Substitutions in a Minibinder for Bacterial Glutaredoxin

Target, a bacterial glutaredoxin: MREVLIYTKVPCPYCTRAKALFNKKNVPFKEIDITDNPEAMREMVERSGRRTVPQIFIDGKSIGGCDDLYALYESGELEL

Starting binder, 76 residues: SSEGMSEEEVIRAFEELAREGDPEELEEFKEIFALFMKQLGYDPNNREDWRRVRRRYREFYIADMRFLVEEYLRRR

Modelled complex:
């Protein structure tokens, strides 16, 4: 069972696109909305090293953002 | 190299993709952007709401087009 966590904000089209992939593949995910939430933002930066959304974690490992997710999925390196 | 396409190049490439590419990818693009519109409180079945979002959130619409165009070109 894959554990997926995605940090997002509103508005964010890349966040929407990343979630769309997980929904298309019927992969459940937890979402942490960092909009107006500095504690969540700090947690994201500490875990990912980045200040941008989305930030995606699968089984505790940082995958990166939307571009990184789609690249891994399209290459076959990430099975969903 | 990190050459980015200008806004005009993105639009032209997107129009080419819409004409010559996989129609399913264009439909998926529209469906995903519609989800973004809903998150903002707009109705994607309303033509006026599409016009409002494309105008007010033009940067995001161009960014989403760029994502699709770049994914398409990378696979060719």
């Amino acid at each position: 069972m894959r554990e997926v966590l995605i940090y997002t904000k509103v508005p964010c089209p890349y966040c929407t696109r990343a979630k769309a992939l997980f929904n298309k593949k019927n992969v459940p995910f937890k979402e942490i909305d960092i909009t107006d939430n500095p504690e969540a933002m700090r947690e994201m930066v500490e875990r990912s090293g980045r200040r941008t959304v989305p930030q995606i974690f699968i089984d505790g490992k940082s995958i990166g953002g939307c571009d990184d997710l789609y690249a891994l999925y399209e290459s076959g390196e990430l099975e969903l | 190299s990190s050459e980015g396409m200008s806004e005009e190049e993105v639009i032209r490439a997107f129009e080419e993709l819409a004409r010559e590419g996989d129609p399913e990818e264009l439909e998926e693009f529209k469906e995903i952007f519609a989800l973004f519109m809903k998150q903002l409180g707009y109705d994607p079945n309303n033509r006026e709401d599409w016009r409002r979002v494309r105008r007010r959130y033009r940067e995001f619409y161009i960014a989403d087009m760029r994502f699709l165009v770049e994914e398409y070109l990378r696979r060719r």

The site on the target ran from a loop carrying V10, P11 and C12 into a helical surface bearing P13, Y14, T16, R17, K19, A20, N23 and K24. Its loop end was largely nonpolar, whereas the helix presented a row of positive charges. The structures and binding effects described here were predicted by computation, not measured in the laboratory.

The starting binder met this site with its second and fourth helices. On helix 2, E28 formed a salt bridge with the target's K24, and I32 rested against T16, R17 and A20. Binder F36 covered target P11, C12, P13 and T16, while Q39 touched V10 and L40 touched P11. On helix 4, F60 lay against the target's P11 and P13, D64 paired with its R17, and F67 spread over its Y14, R17, C66, D67 and Y70. Every substitution was made in the binder, and each design was built from and compared with the best one so far, called the reference.

Design 1. The substitution I32V left predicted binding essentially unchanged. Valine is branched like isoleucine but one carbon smaller, and from helix 2 it still reached the target's T16, R17 and A20. The extra carbon apparently contributed little against this stretch of the target helix. The starting design remained the reference.

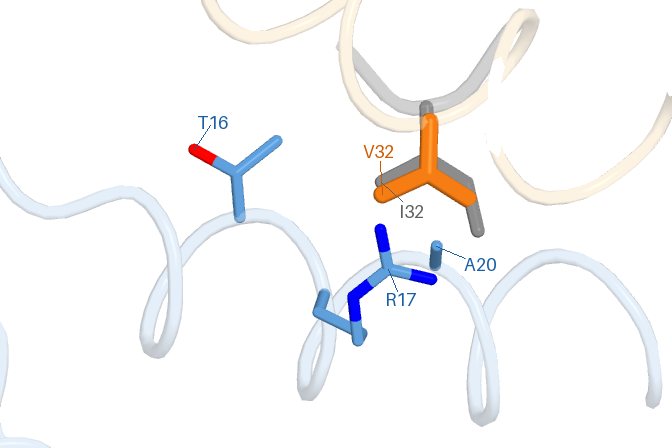
I32V beside target T16, R17 and A20, with the old side chain in gray, the new one in orange and the target's residues in blue. Throughout, dashed lines are the polar contacts of just the one model drawn; only those that persist from model to model count as bonds in the text.

Design 2. With Q39T and F60H together, predicted binding was weaker. In the reference, Q39 on helix 2 had touched the target's V10, and F60 on helix 4 had covered its P11 and P13. Threonine is shorter than glutamine, and histidine is more polar than phenylalanine, but the complex could not be modelled reliably enough to show what either did. The loss could not be assigned to one substitution, and the pair was dropped.

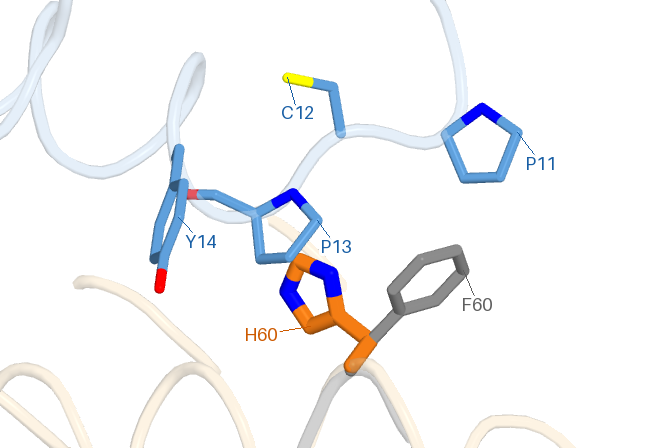
F60H near target P11, C12, P13 and Y14, with the variant laid onto the earlier design's pose.

Design 3. F60L also weakened predicted binding. Leucine preserved the nonpolar character of the position but removed the flat ring that had faced the target's P11 and P13. Prolines often stack well against aromatic rings, so shape may have mattered more here than hydrophobicity. No dependable placement of the binder emerged to support this inference, and F60 stayed in the reference.

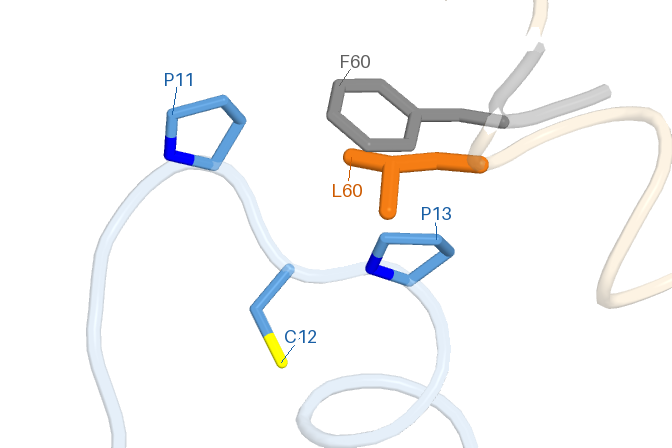
F60L near target P11, C12 and P13, with the variant superimposed on the earlier design's pose.

Design 4. Q39E made predicted binding stronger. The glutamine on helix 2 had simply rested against the target's V10. The glutamate instead lay against its T16, formed a hydrogen bond with that residue and made a salt bridge with K19. Because the two side chains are almost the same size, the gain probably came from the negative charge, which suited the nearby hydroxyl and lysine. This design became the reference.

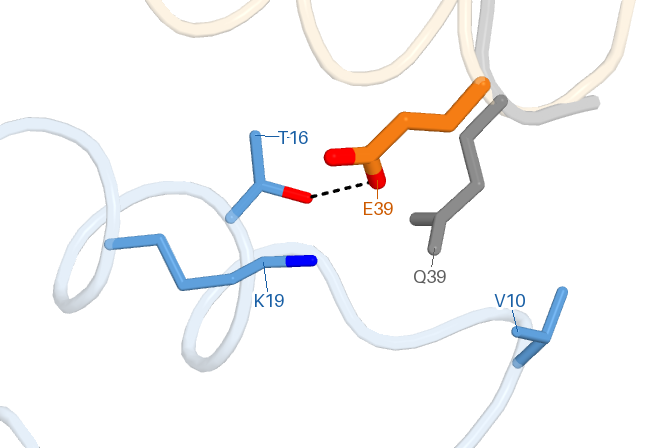
Q39E with target V10, T16 and K19.

Design 5. Predicted binding became weaker with E28Q. The salt bridge from this helix 2 position to the target's K24 disappeared, and the neutral glutamine only grazed the lysine. This was the chemical reverse of design 4, and it suggested the same lesson: opposite a lysine on this helix, an amide was a poor replacement for a carboxylate. E28 was retained.

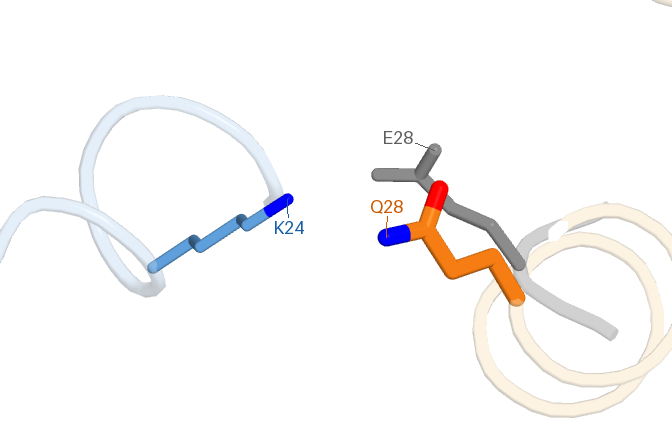
E28Q opposite target K24.

Design 6. F60H, now made alone in a binder carrying E39, gave stronger predicted binding. Histidine kept the contacts that phenylalanine had made with the target's P11 and P13. Elsewhere, binder I32 picked up contact with target T16, and binder D64 with P13. Taken with the leucine result, this suggested that the prolines favored a flat ring, which could be fairly small and polar. Design 2 had contained the same histidine, so its loss may have reflected the threonine at position 39 or the combination of the two. H60 was carried forward.

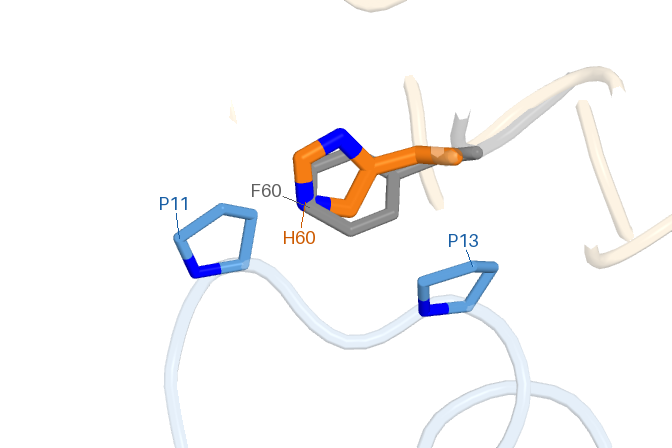
F60H against target P11 and P13.

Design 7. After F67I, predicted binding was much weaker. The phenylalanine on helix 4 had reached across a broad patch that, in the starting model, comprised the target's Y14, R17, C66, D67 and Y70. Isoleucine is shorter and branches close to the backbone, so it may have lacked the reach for this surface. Its own contacts could not be established because the binder's position was uncertain. The reference kept F67.

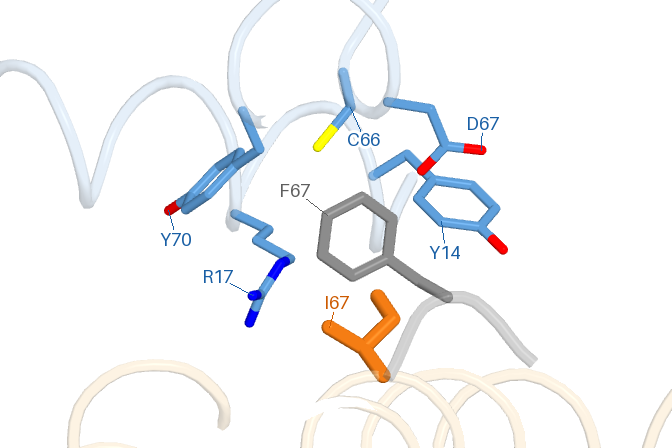
F67I with target Y14, R17, C66, D67 and Y70.

Design 8. D64L strengthened predicted binding, although it removed a salt bridge. The aspartate on helix 4 had paired with the target's R17 and touched P13, whereas the leucine only brushed P13. Other contacts shifted as well. Binder E28, L35 and A63 gained packing against target K24, T16 and P13, respectively, while binder I32 left T16 and R17, and F36 left C12. The leucine's slight contact did not explain the gain, which may have come from a resettling of the whole interface or from leucine's greater preference for helices. The design became the new reference.

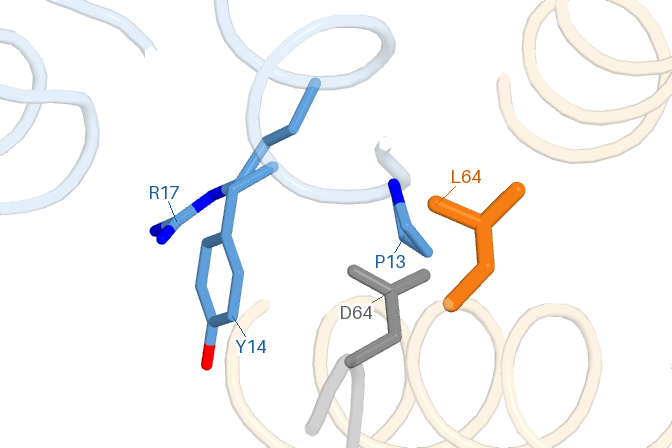
D64L near target P13, Y14 and R17.

Design 9. L35P made predicted binding far weaker. The leucine had rested on the target's T16 from within helix 2, and the variant yielded no trustworthy model of the complex. Proline lacks the backbone amide hydrogen needed for helical hydrogen bonding. It therefore probably distorted the helix that also presented the binder's E28, I32, F36, E39 and L40, a larger disturbance than the loss of one side chain. L35 was kept.

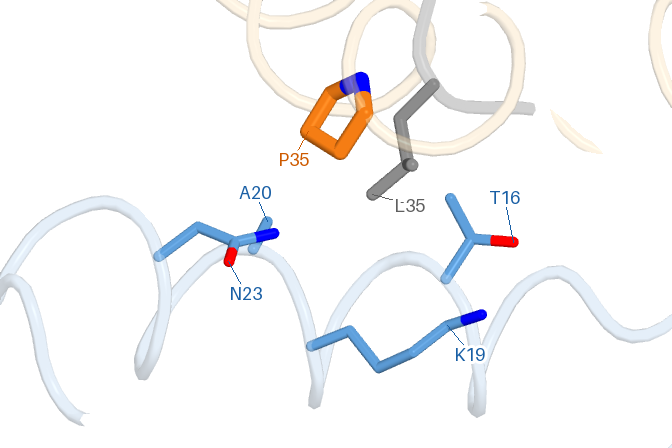
L35P alongside target T16, K19, A20 and N23.

Design 10. Combining L40F with F67Y led to much weaker predicted binding. Binder L40 had lain against the target's V10 and P11, and F67 by this stage rested on R17. Both replacements added bulk, a ring at position 40 and a hydroxyl at position 67, and either might have crowded the interface. With no reliable arrangement of the two proteins to inspect, the cause remained unresolved. Neither substitution was adopted.

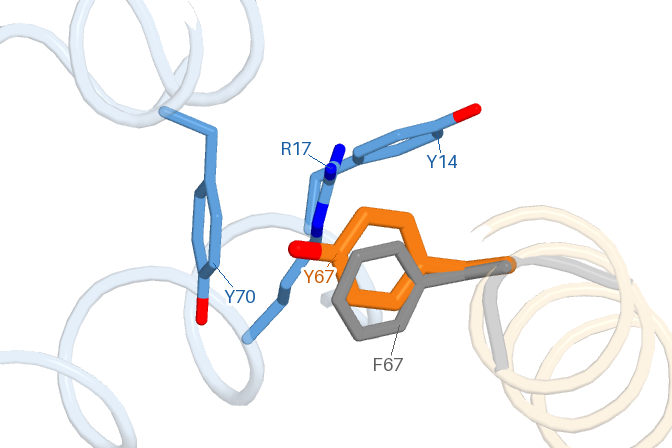
F67Y near target Y14, R17 and Y70, with the variant placed on the earlier design's pose.

Design 11. With L64E, predicted binding was far weaker. In place of the leucine's light touch on the target's P13, the glutamate restored a salt bridge to R17. At the same time, binder E28 abandoned K24 and also paired with R17, binder I32 moved from A20 to R17, and binder F36 regained C12. Both acids examined at position 64 had thus bridged to R17, and both fared worse than leucine. One interpretation was that this attraction drew the binder into a less favorable fit. The reference retained L64.

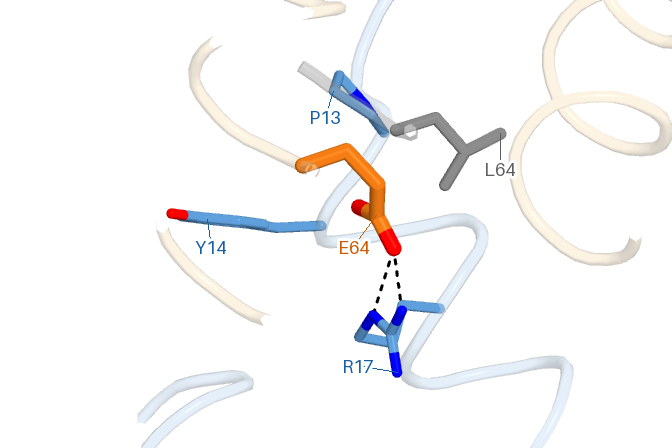
L64E with target P13, Y14 and R17.

Design 12. The pair D22S and F67M produced stronger predicted binding. Position 22, in a binder loop, had no persistent contact with the target before or after. On helix 4, methionine kept the phenylalanine's contact with the target's R17 and also reached P13 and Y14, although binder F36 lost contact with T16. A long, flexible, unbranched side chain may have followed this surface better than a rigid ring or the shorter isoleucine. That was a plausible source of the gain, but an indirect effect of S22 could not be excluded. Both substitutions entered the reference.

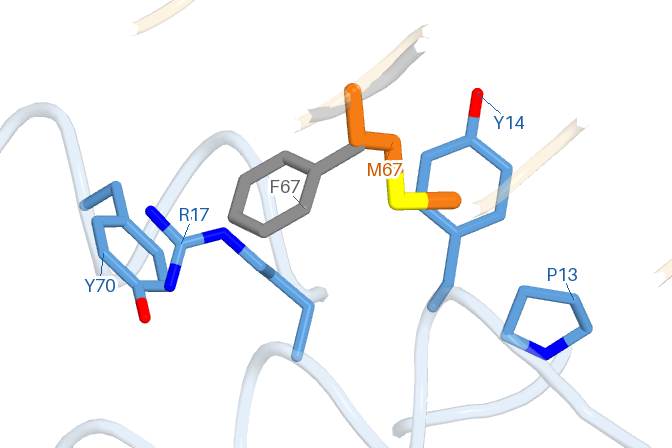
F67M beside target P13, Y14, R17 and Y70.

Design 13. Predicted binding was stronger again with R47P and A63Q. Neither arginine nor proline at position 47, in helix 3, engaged the target consistently. Glutamine at position 63, in helix 4, touched the target's P13 just as alanine had. The contacts therefore offered no clear explanation. The longer side chain might have covered P13 more fully, or the proline might have stiffened the beginning of its helix, where proline is often tolerated. The two were carried forward together.

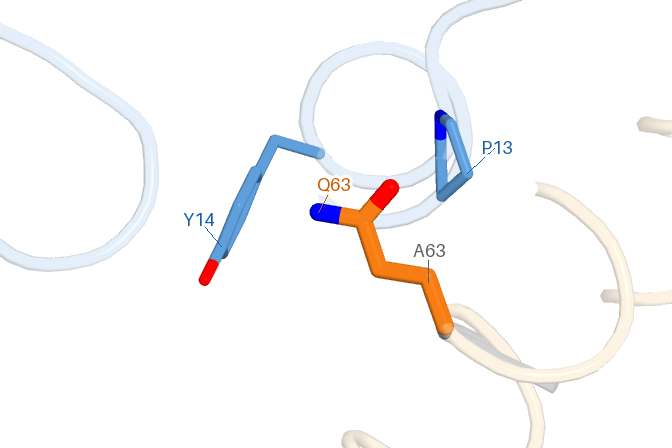
A63Q next to target P13 and Y14.

Design 14. E39L together with L40H greatly weakened predicted binding. Leucine at position 39 could form neither the hydrogen bond to the target's T16 nor the salt bridge to K19, and it only skimmed the lysine. Histidine at position 40 did not maintain the packing against V10 and P11. In addition, binder E28 switched from K24 to R17, I32 lost target A20, and the binder's loop residue Y57 lost P11. A nonpolar group had been placed opposite polar partners and a polar group opposite nonpolar ones, so either mismatch could have contributed. Both were discarded.

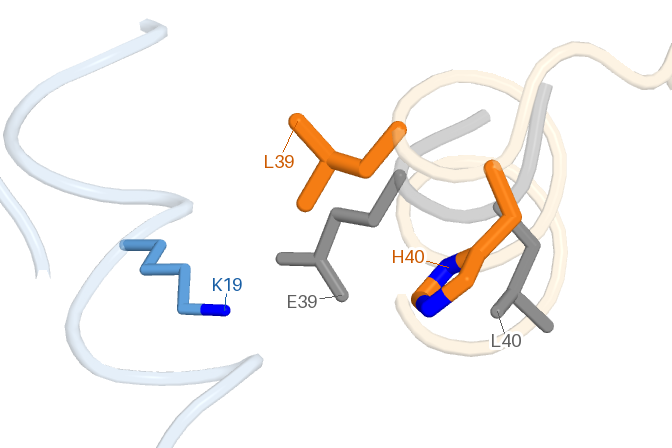
E39L and L40H with target K19, the old binder laid onto the new pose.

Design 15. F36Y and Q63W together left predicted binding much weaker. Each larger residue actually touched more of the target. Tyrosine on helix 2 added T16 to the phenylalanine's contacts with P11 and P13, and tryptophan on helix 4 extended from P13 to P11 and C12. However, binder E28 lost its salt bridge with K24, I32 lost A20, and Y57 lost P11. Extra bulk around the target's prolines may have displaced the binder from these other contacts, though the two substitutions could not be judged separately. The reference was unchanged.

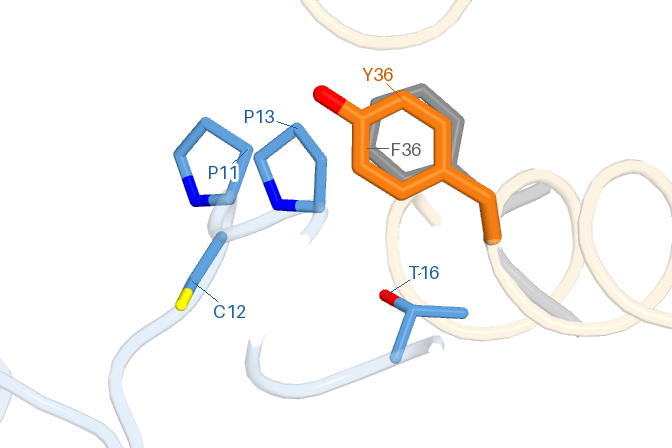
F36Y against target P11, C12, P13 and T16.

Design 16. When E39F was combined with Y57H, predicted binding was far weaker. Phenylalanine lay against the target's T16 and K19 but could not reproduce the glutamate's hydrogen bond or salt bridge. Histidine, smaller than the tyrosine it replaced in the binder loop, scarcely reached target P11. Binder L35 also came away from T16 and K19, and E28 lost its pairing with K24. As in design 14, the result was consistent with a need for the carboxylate at position 39, but a second substitution again shared in the outcome. Neither was kept.

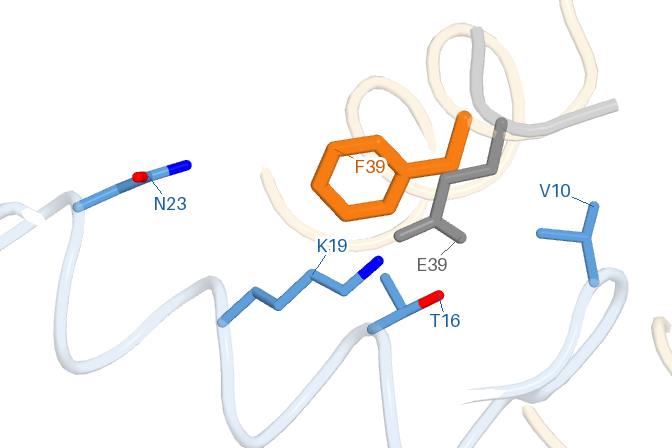
E39F with target V10, T16, K19 and N23.

Design 17. R74Y made no appreciable difference to predicted binding. The binder's R74, near the end of helix 4, had placed a positive charge close to the target's R17. Tyrosine removed that charge but formed no lasting contact of its own. Any repulsion was probably mild, as might be expected for flexible side chains at the edge of an interface. R74 remained in the reference.

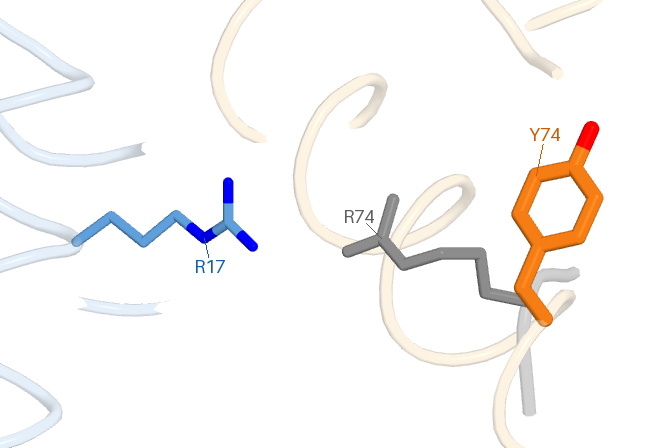
R74Y near target R17.

The best binder overall was design 13, which carried D22S, Q39E, R47P, F60H, A63Q, D64L and F67M. Its predicted binding was much stronger than that of the starting design, and its interface was modelled with confidence.

Final binder: SSEGMSEEEVIRAFEELAREGSPEELEEFKEIFALFMKELGYDPNNPEDWRRVRRRYREHYIQLMRMLVEEYLRRR

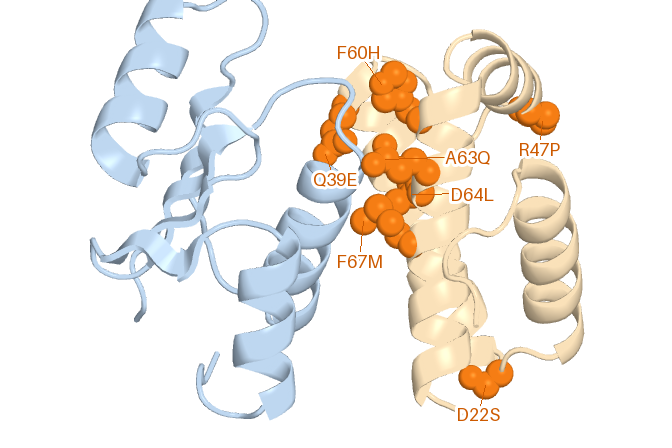
The whole final complex, with the target in pale blue, the binder in pale orange and the side chains that differ from the start as orange spheres.

The predictions favored a binder that packed around the target's prolines and offered negative charges to its lysines. On helix 2, this meant glutamate at position 28 for target K24 and glutamate at position 39 for T16 and K19. Nonpolar residues filled out that face, with isoleucine or valine at position 32 near target A20, L35 against T16 and K19, F36 over P11 and P13, and L40 against V10 and P11. Binder Y57 also covered P11. On helix 4, the preferred residues were a flat ring at position 60, with histidine ahead of phenylalanine, and leucine at position 64. Q63 against target P13 and a flexible M67 across P13, Y14 and R17 completed the packing, although each had been introduced with a second substitution.

The predictions disfavored proline within helix 2, leucine at position 60, isoleucine at position 67 and, less conclusively, added bulk at positions 36 and 63 or loss of the acid at position 39. They also argued against an acid at position 64, even though it could pair with the target's R17. In the final model that arginine was met by the binder's E71, which itself lay near the target's like-charged E74 and was never varied. Above all, the predictions favored keeping the binder's E28 paired with target K24, since designs that lost this salt bridge had weaker predicted binding even when they gained contacts elsewhere.